# Fitting a nanobody to a STAS domain-containing protein

The starting design is a nanobody that lies along a helix of its target, a STAS domain-containing protein from Bacteroidota.

Target sequence: MNFKIDTKEKFKVITPFAGVNAAIMTAELEAFLISNMQQPPPHVVLNLKEINNLPVQDAGKIAEIQQQYYAHGHSFVICEMNEQVKSVFNNLPLEEPLNMTPTESEAWDMIQMEEIERDLMDGFDEQENQ

Starting nanobody: QVQLQESGGGLVQAGGSLRLSCAASGSIKLPNIVGWYRQAPGKQRELLASIGKGRRTKYADSVKDRFTISRDNAKNTVYLQINSLKPEDTAVYYCNSVNLTYDGDFYEYWGQGTQVTVSS

Modelled complex:
């Protein structure tokens, strides 16, 4: 297992580290992140503080999984990237900017703001029904 | 500071369509919710549709089959496509942005409105 899981009340903090052959997005990590969308709390902070060099293939897989999380109404925030890792993400041909923060603390705050956003939008439904 | 500017309103015959735009000034990095409202004379302002930064959408039941909200985050612009227009849709249409802050509060901004007039 090439990652640590820290389960908080509202989200999980996932801290991957380089596996065999420098792979970051291993089959085990990918399978965990996909299955996690059905296991409360589903939201994820992906903390990349242990990653010195991120392969482009792994960055692409991370970006795809982030899109899947938001499509299911769940938060996925990437944080603690060094400049090399940020450059890899910024050079991906994506239609939408990735959801990233400099620090884990900011990622926690981003998830809380996204929960407020979801609650406010659900309140719009209640306002409509009167 | 955020300023909102609506455009795309006008006069249209019943059954026609319009695309309304709500352009926001500046860069919006934090989550925000943009809503389209309308207000006819003598009526209360009503919410029609809303869209979050992640593009999750909500619609009022009265318009969900005819109206479509979308956003382009790179241009800081939110659109409302309004189809199959009826004289009852005549109103001033407003956009609203609820901009969240890190401490769990929010700021609310309103545009000045754009008139939509639907003739028989």
């Amino acid at each position: 297992m090439n990652f640590k899981i820290d389960t908080k009340e509202k989200f999980k903090v996932i801290t991957p580290f380089a596996g065999v052959n420098a792979a970051i997005m291993t089959a085990e990590l990918e399978a965990f992140l996909i299955s996690n969308m059905q296991q409360p709390p589903p939201h994820v902070v992906l903390n990349l503080k242990e990653i010195n060099n991120l392969p482009v293939q792994d960055a692409g897989k991370i970006a795809e999984i982030q899109q899947q999380y938001y499509a299911h109404g769940h938060s996925f925030v990437i944080c603690e990237m060094n400049e090399q890792v940020k450059s890899v993400f910024n050079n991906l041909p994506l239609e939408e900017p990735l959801n990233m923060t400099p620090t884990e603390s900011e990622a926690w705050d981003m998830i809380q703001m996204e929960e407020i956003e979801r609650d406010l939008m659900d309140g719009f439904d209640e306002q409509e029904n009167q | 500071q955020v300023q909102l500017q609506e455009s795309g309103g006008g006069l249209v015959q019943a059954g026609g369509s319009l695309r309304l735009s709500c352009a926001a000034s500046g860069s919006i990095k934090l989550p925000n919710i943009v809503g389209w409202y309308r207000q006819a004379p003598g009526k209360q302002r009503e919410l029609l549709a809303s869209i979050g930064k992640g593009r999750r959408t909500k619609y009022a039941d009265s318009v969900k089959d005819r109206f479509t909200i979308s956003r382009d985050n790179a241009k800081n612009t939110v659109y409302l496509q309004i189809n199959s227009l009826k004289p009852e849709d005549t109103a001033v249409y407003y956009c609203n942005s609820v901009n969240l802050t890190y401490d769990g509060d929010f700021y609310e901004y309103w545009g000045q409105g754009t008139q939509v007039t639907v003739s028989s």

Numbering is sequential along each chain, not by an antibody scheme. The binder's CDR1 and CDR3 loops cover a hydrophobic stripe of target residues: Met110, Met113, Ile116, Leu120, Met121 and Phe124. CDR2 forms salt bridges with target Glu96, Asp122 and Asp125.

All structures and binding effects here come from computation, not experiment. Each variant edits the binder and is compared with the baseline, the best design so far.

## CDR1 and CDR2 along the helix

What follows from changing leucine 30 to isoleucine and serine 50 to threonine?

Result: The variant ranks worse. Leu30 rested on target Met113, while Ser50 grazed target Met121. Both replacements branch near the backbone, but no reliable pose shows whether that matters.

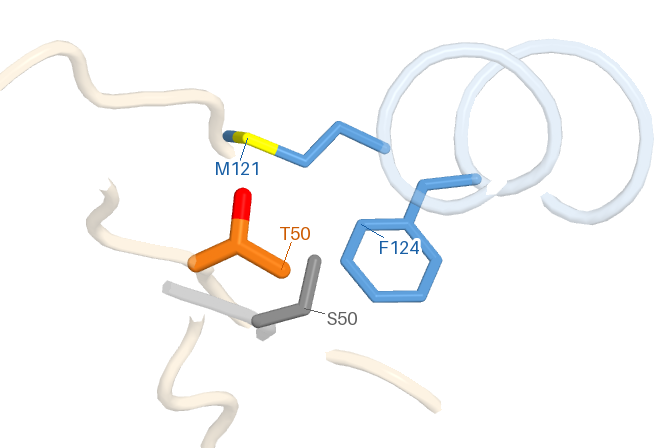
Serine 50 to threonine, with the old side chain gray, the new one orange, and target Met121 and Phe124 blue. Each close-up shows one of several predicted models, with close polar atoms joined by dashes; the discussion ignores those that don't recur across predictions.

How do asparagine 32 to threonine, isoleucine 33 to valine and aspartate 103 to glycine fare?

Result: Predicted binding is reduced. Asn32 and Asp103 made little or no contact, whereas Ile33 lay against target Glu117, Leu120, Met121 and Phe124. Valine may underfill that patch, though its placement is uncertain.

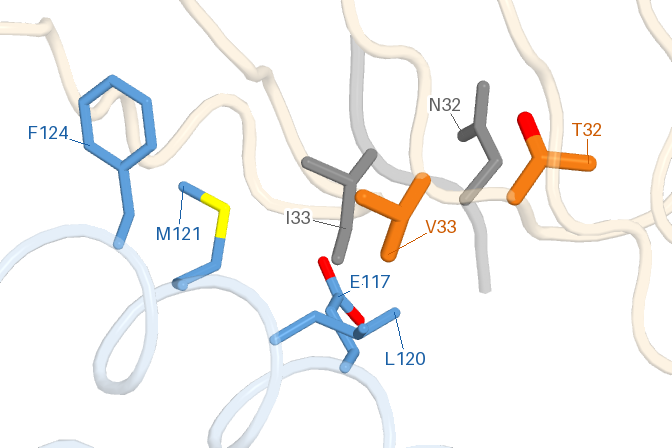
Isoleucine 33 to valine and asparagine 32 to threonine, near target Glu117, Leu120, Met121 and Phe124.

What about glycine 52 to glutamine with threonine 101 to proline?

Result: The pair is predicted to be deleterious. Gly52 skimmed target Glu117 and Met121, and Thr101 skimmed target Met113. The new arrangement is unresolved; added bulk or a constrained backbone could disturb the loops.

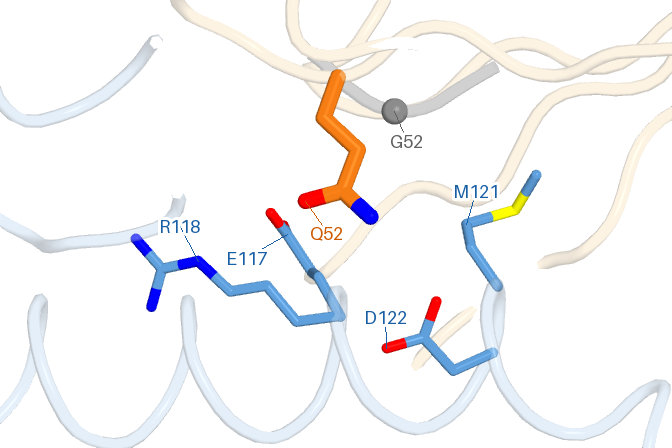
Glycine 52 to glutamine, near target Glu117 and Met121.

What happens on changing isoleucine 33 to threonine and serine 50 to tyrosine?

Result: This variant is predicted to bind worse, and its pose is unclear. Threonine brings polarity to Ile33's largely hydrophobic patch, and tyrosine might crowd target Met121. Either could be responsible.

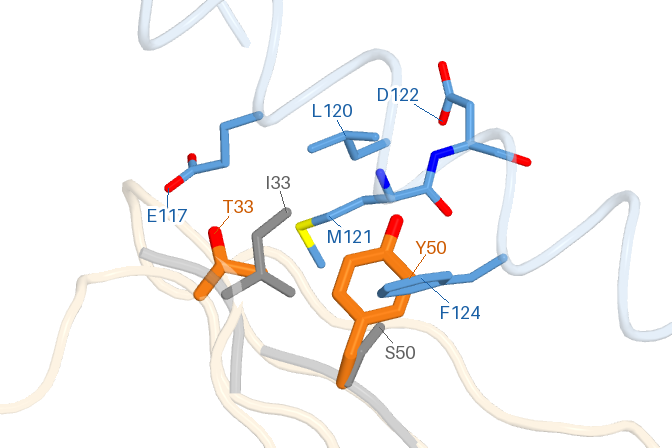
Isoleucine 33 to threonine and serine 50 to tyrosine, overlaid on the baseline pose near target Leu120, Met121 and Phe124.

## The helix's aspartates

How does the complex respond to isoleucine 51 to leucine and lysine 58 to tyrosine?

Result: The edits are predicted to destabilize it. Ile51 hardly reached target Met121, but Lys58 paired with target Asp122 and Asp125. Neutral tyrosine cannot keep those salt bridges, and no dependable structure shows anything replacing them.

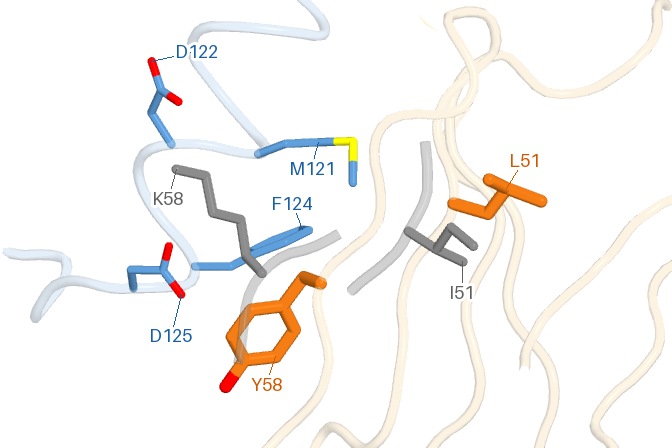
Lysine 58 to tyrosine and isoleucine 51 to leucine, near target Met121, Asp122 and Asp125.

Where does arginine 56 to lysine with leucine 100 to valine rank?

Result: It ranks worse, with no settled pose. Arg56 touched target Met121 and paired with Asp122; Leu100, in CDR3, covered target Met113, Ile116 and Glu117. Both replacements keep the chemistry but may lack the reach.

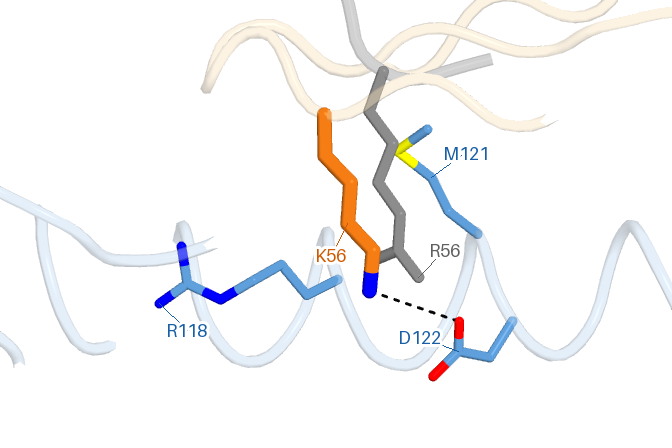
Arginine 56 to lysine, near target Arg118, Met121 and Asp122.

## CDR3 and the middle of the helix

What is the effect of lysine 53 to serine and glycine 104 to leucine?

Result: Predicted binding is improved, and both edits enter the baseline. Position 53 keeps its backbone hydrogen bond to target Glu117. Where glycine only brushed target Ile116, Leu104 nestles against it and target Gln112. That added burial plausibly helps, although neither edit is isolated.

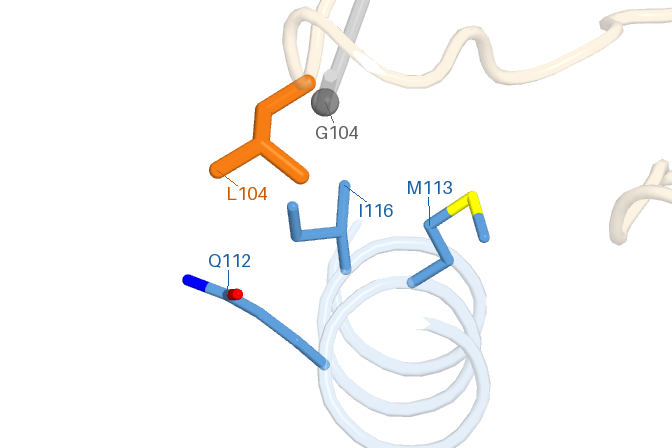
Glycine 104 to leucine, near target Gln112, Met113 and Ile116.

What comes of leucine 104 to isoleucine and phenylalanine 106 to glutamate?

Result: The pair is predicted to be neutral, so the baseline stays. Ile104 still meets target Gln112 and Ile116, and Glu106, like phenylalanine, meets target Leu120. Added contacts from binder Ala74 and Tyr102 to target Pro97 and Asp109, respectively, bring no evident net gain.

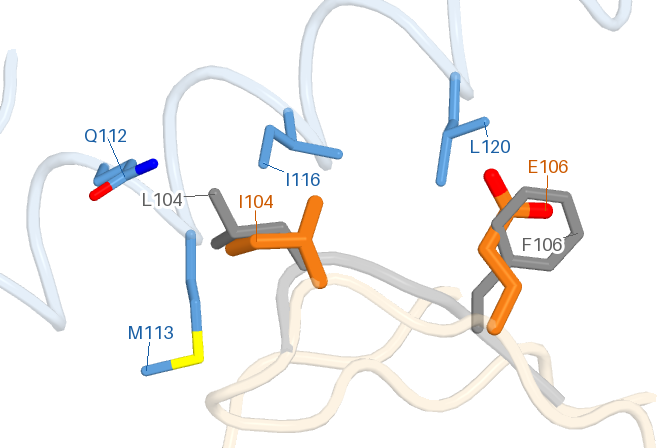
Leucine 104 to isoleucine and phenylalanine 106 to glutamate, near target Gln112, Ile116 and Leu120.

How do proline 31 to asparagine, serine 53 to lysine and tyrosine 102 to glycine fare together?

Result: The variant ranks far worse and cannot be placed reliably. Pro31 lay against target Met110, Met113, Glu114 and Glu117, and Tyr102 against target Met113. Losing these rings seems a likelier cause than restoring Lys53, which previously made the same backbone bond as serine.

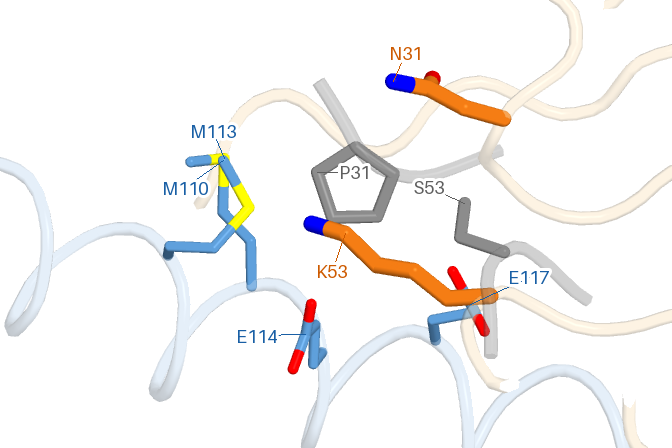
Proline 31 to asparagine and serine 53 to lysine, overlaid on the baseline pose near target Met110, Met113 and Glu117.

## The acidic flanks and the stripe between them

What do arginine 55 to tyrosine and leucine 100 to methionine do?

Result: They are predicted to be deleterious. Tyr55 still touches target Glu96 but loses the salt bridge. Met100 adds contact with target Glu117, while binder Leu104 leaves target Gln112. The losses may outweigh the extra packing.

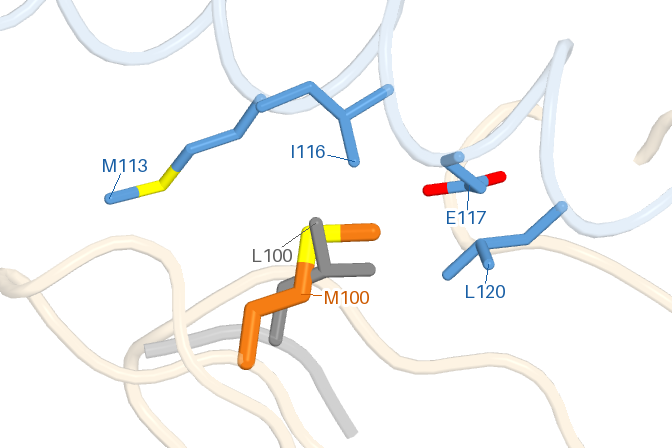
Leucine 100 to methionine, near target Met113, Ile116 and Glu117.

What about lysine 58 to tryptophan with leucine 100 to isoleucine?

Result: This variant is predicted to bind better and becomes the baseline. Trp58 gives up the salt bridges to target Asp122 and Asp125, but lies against target Phe124, Asp125 and Glu128 and hydrogen-bonds to the Phe124 backbone. Its broad ring and NH donor may supply what tyrosine could not. Ile100 keeps leucine's partners, target Met113 and Ile116, and may also contribute.

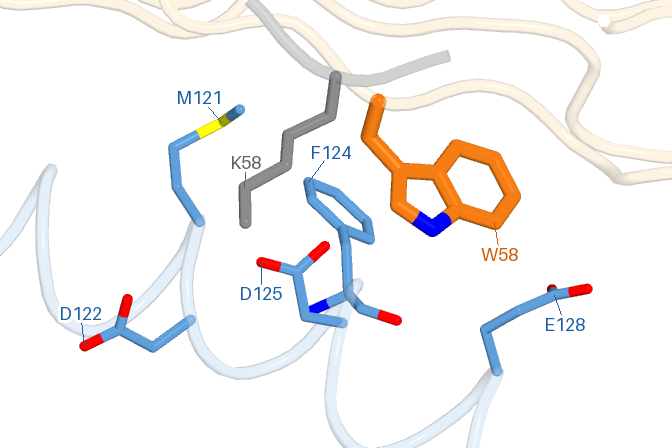
Lysine 58 to tryptophan, near target Phe124, Asp125 and Glu128.

What follows from threonine 57 to isoleucine and leucine 104 to valine?

Result: Predicted binding is sharply reduced. Position 57 still only grazes target Met121, while the shorter Val104 keeps target Ile116 but loses Gln112 and Met113. Binder Asn73 also loses its hydrogen bond to target Glu96. New backbone bonds elsewhere apparently fail to compensate.

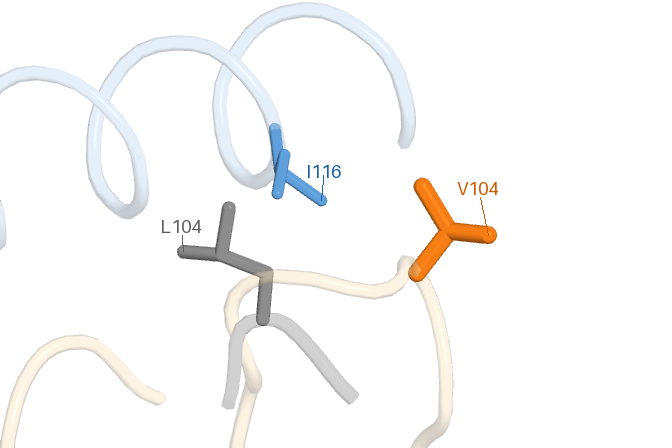
Leucine 104 to valine near target Ile116, with the old binder overlaid on the new pose.

How does the complex respond to serine 53 to glycine, arginine 56 to tryptophan and isoleucine 100 to leucine?

Result: The edits are predicted to destabilize it greatly, leaving no trustworthy pose. Ser53's side chain hydrogen-bonded to target Glu117, and Arg56 paired with target Asp122 and Asp125. Those losses probably matter more than restoring Leu100, which fitted earlier baselines.

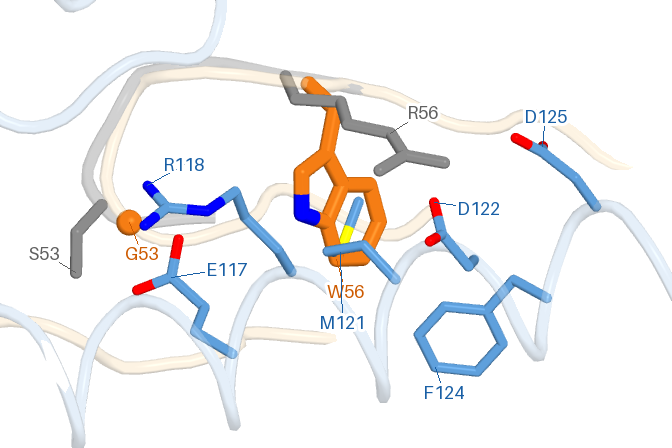
Arginine 56 to tryptophan and serine 53 to glycine, overlaid on the baseline pose near target Glu117, Asp122 and Asp125.

## The helix and its neighboring loop

Where does a variant with asparagine 32 to threonine, arginine 55 to glycine and threonine 101 to aspartate rank?

Result: It ranks far worse, with uncertain geometry. Asn32 and Thr101 scarcely met the target, but Arg55 paired with target Glu96. Removing a positive charge and adding a negative one may suit this acidic surface poorly.

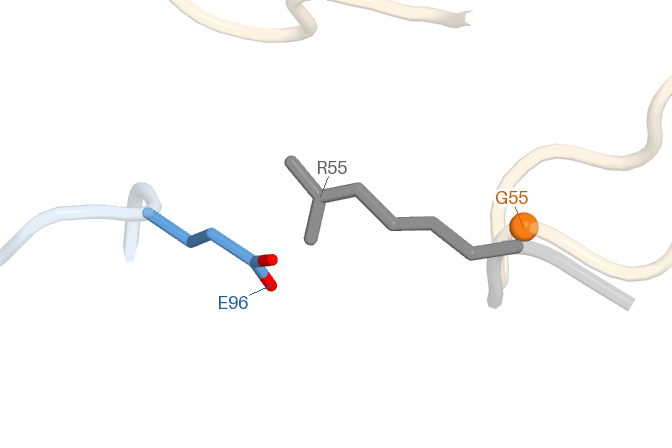
Arginine 55 to glycine, near target Glu96.

What happens with proline 31 to valine, serine 53 to asparagine and threonine 101 to aspartate?

Result: The combination is predicted to be strongly deleterious. Pro31 covered target Met110, Met113 and Glu114. Asparagine might disrupt Ser53's bonds to target Glu117, or Asp101 might be repelled, but without a credible pose the cause stays open.

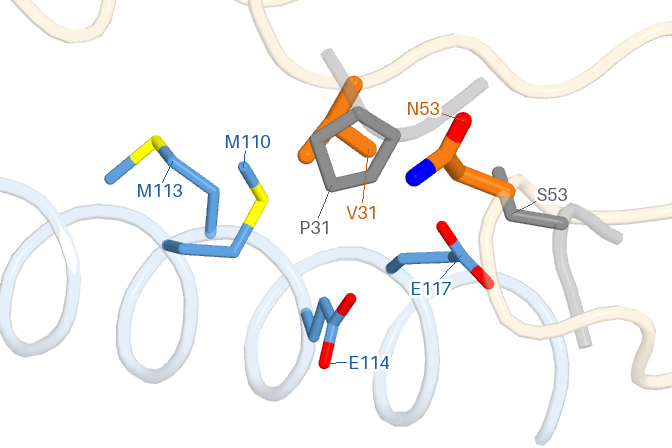
Proline 31 to valine and serine 53 to asparagine, near target Met110, Met113, Glu114 and Glu117.

What comes of leucine 30 to arginine, proline 31 to valine and glycine 54 to tyrosine?

Result: The set is predicted to be beneficial and is carried forward. Arg30 trades leucine's contact with target Met113 for Met110 and hydrogen-bonds to target Asn99 and the Met100 backbone. Where glycine hardly touched, Tyr54 rests on target Tyr70 and Glu114 and hydrogen-bonds to target Asn99 and Glu114. Engaging both loop and helix may explain the gain. Val31 fits against target Met113, Glu114 and Glu117, suggesting valine alone does not explain the previous outcome.

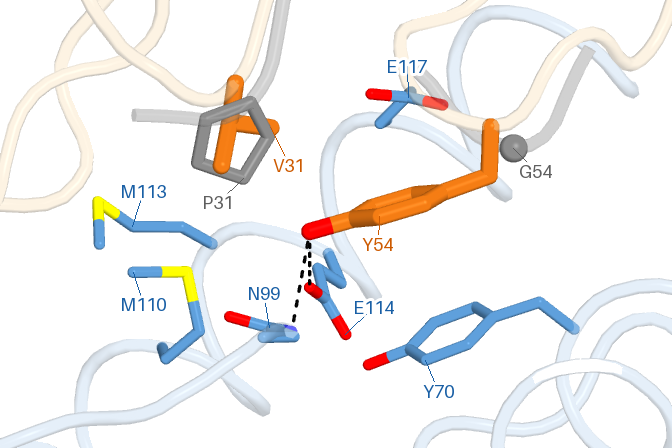
Proline 31 to valine and glycine 54 to tyrosine, near target Tyr70, Asn99, Met113 and Glu114.

## The whole interface

This last variant is the best overall and ranks far better than the start, with moderate confidence in its predicted interface. It carries Arg30, Val31, Ser53, Tyr54, Trp58, Ile100 and Leu104.

Final nanobody: QVQLQESGGGLVQAGGSLRLSCAASGSIKRVNIVGWYRQAPGKQRELLASIGSYRRTWYADSVKDRFTISRDNAKNTVYLQINSLKPEDTAVYYCNSVNITYDLDFYEYWGQGTQVTVSS

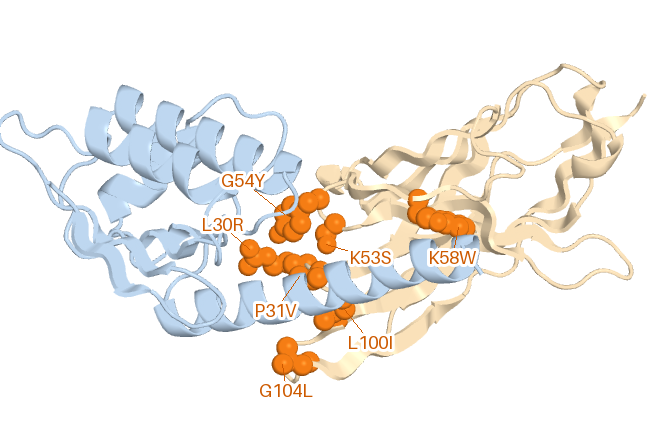
The final complex, with the target pale blue, the binder pale orange and side chains that differ from the start as orange spheres.

Because edits came in groups, individual preferences are inferred. The predictions favor covering the target's hydrophobic stripe with binder Val31, Ile33, Ile100, Tyr102 and leucine or isoleucine at 104. They favor binder arginines at 55 and 56 against the acidic flanks, and a small hydrogen-bonding serine at 53. At the edges, they favor large side chains that both pack and hydrogen-bond: binder Arg30, Tyr54 and Trp58. They disfavor combinations that shorten binder positions 33, 100, 102 or 104, replace Arg55 or Arg56, or put aspartate or proline at 101.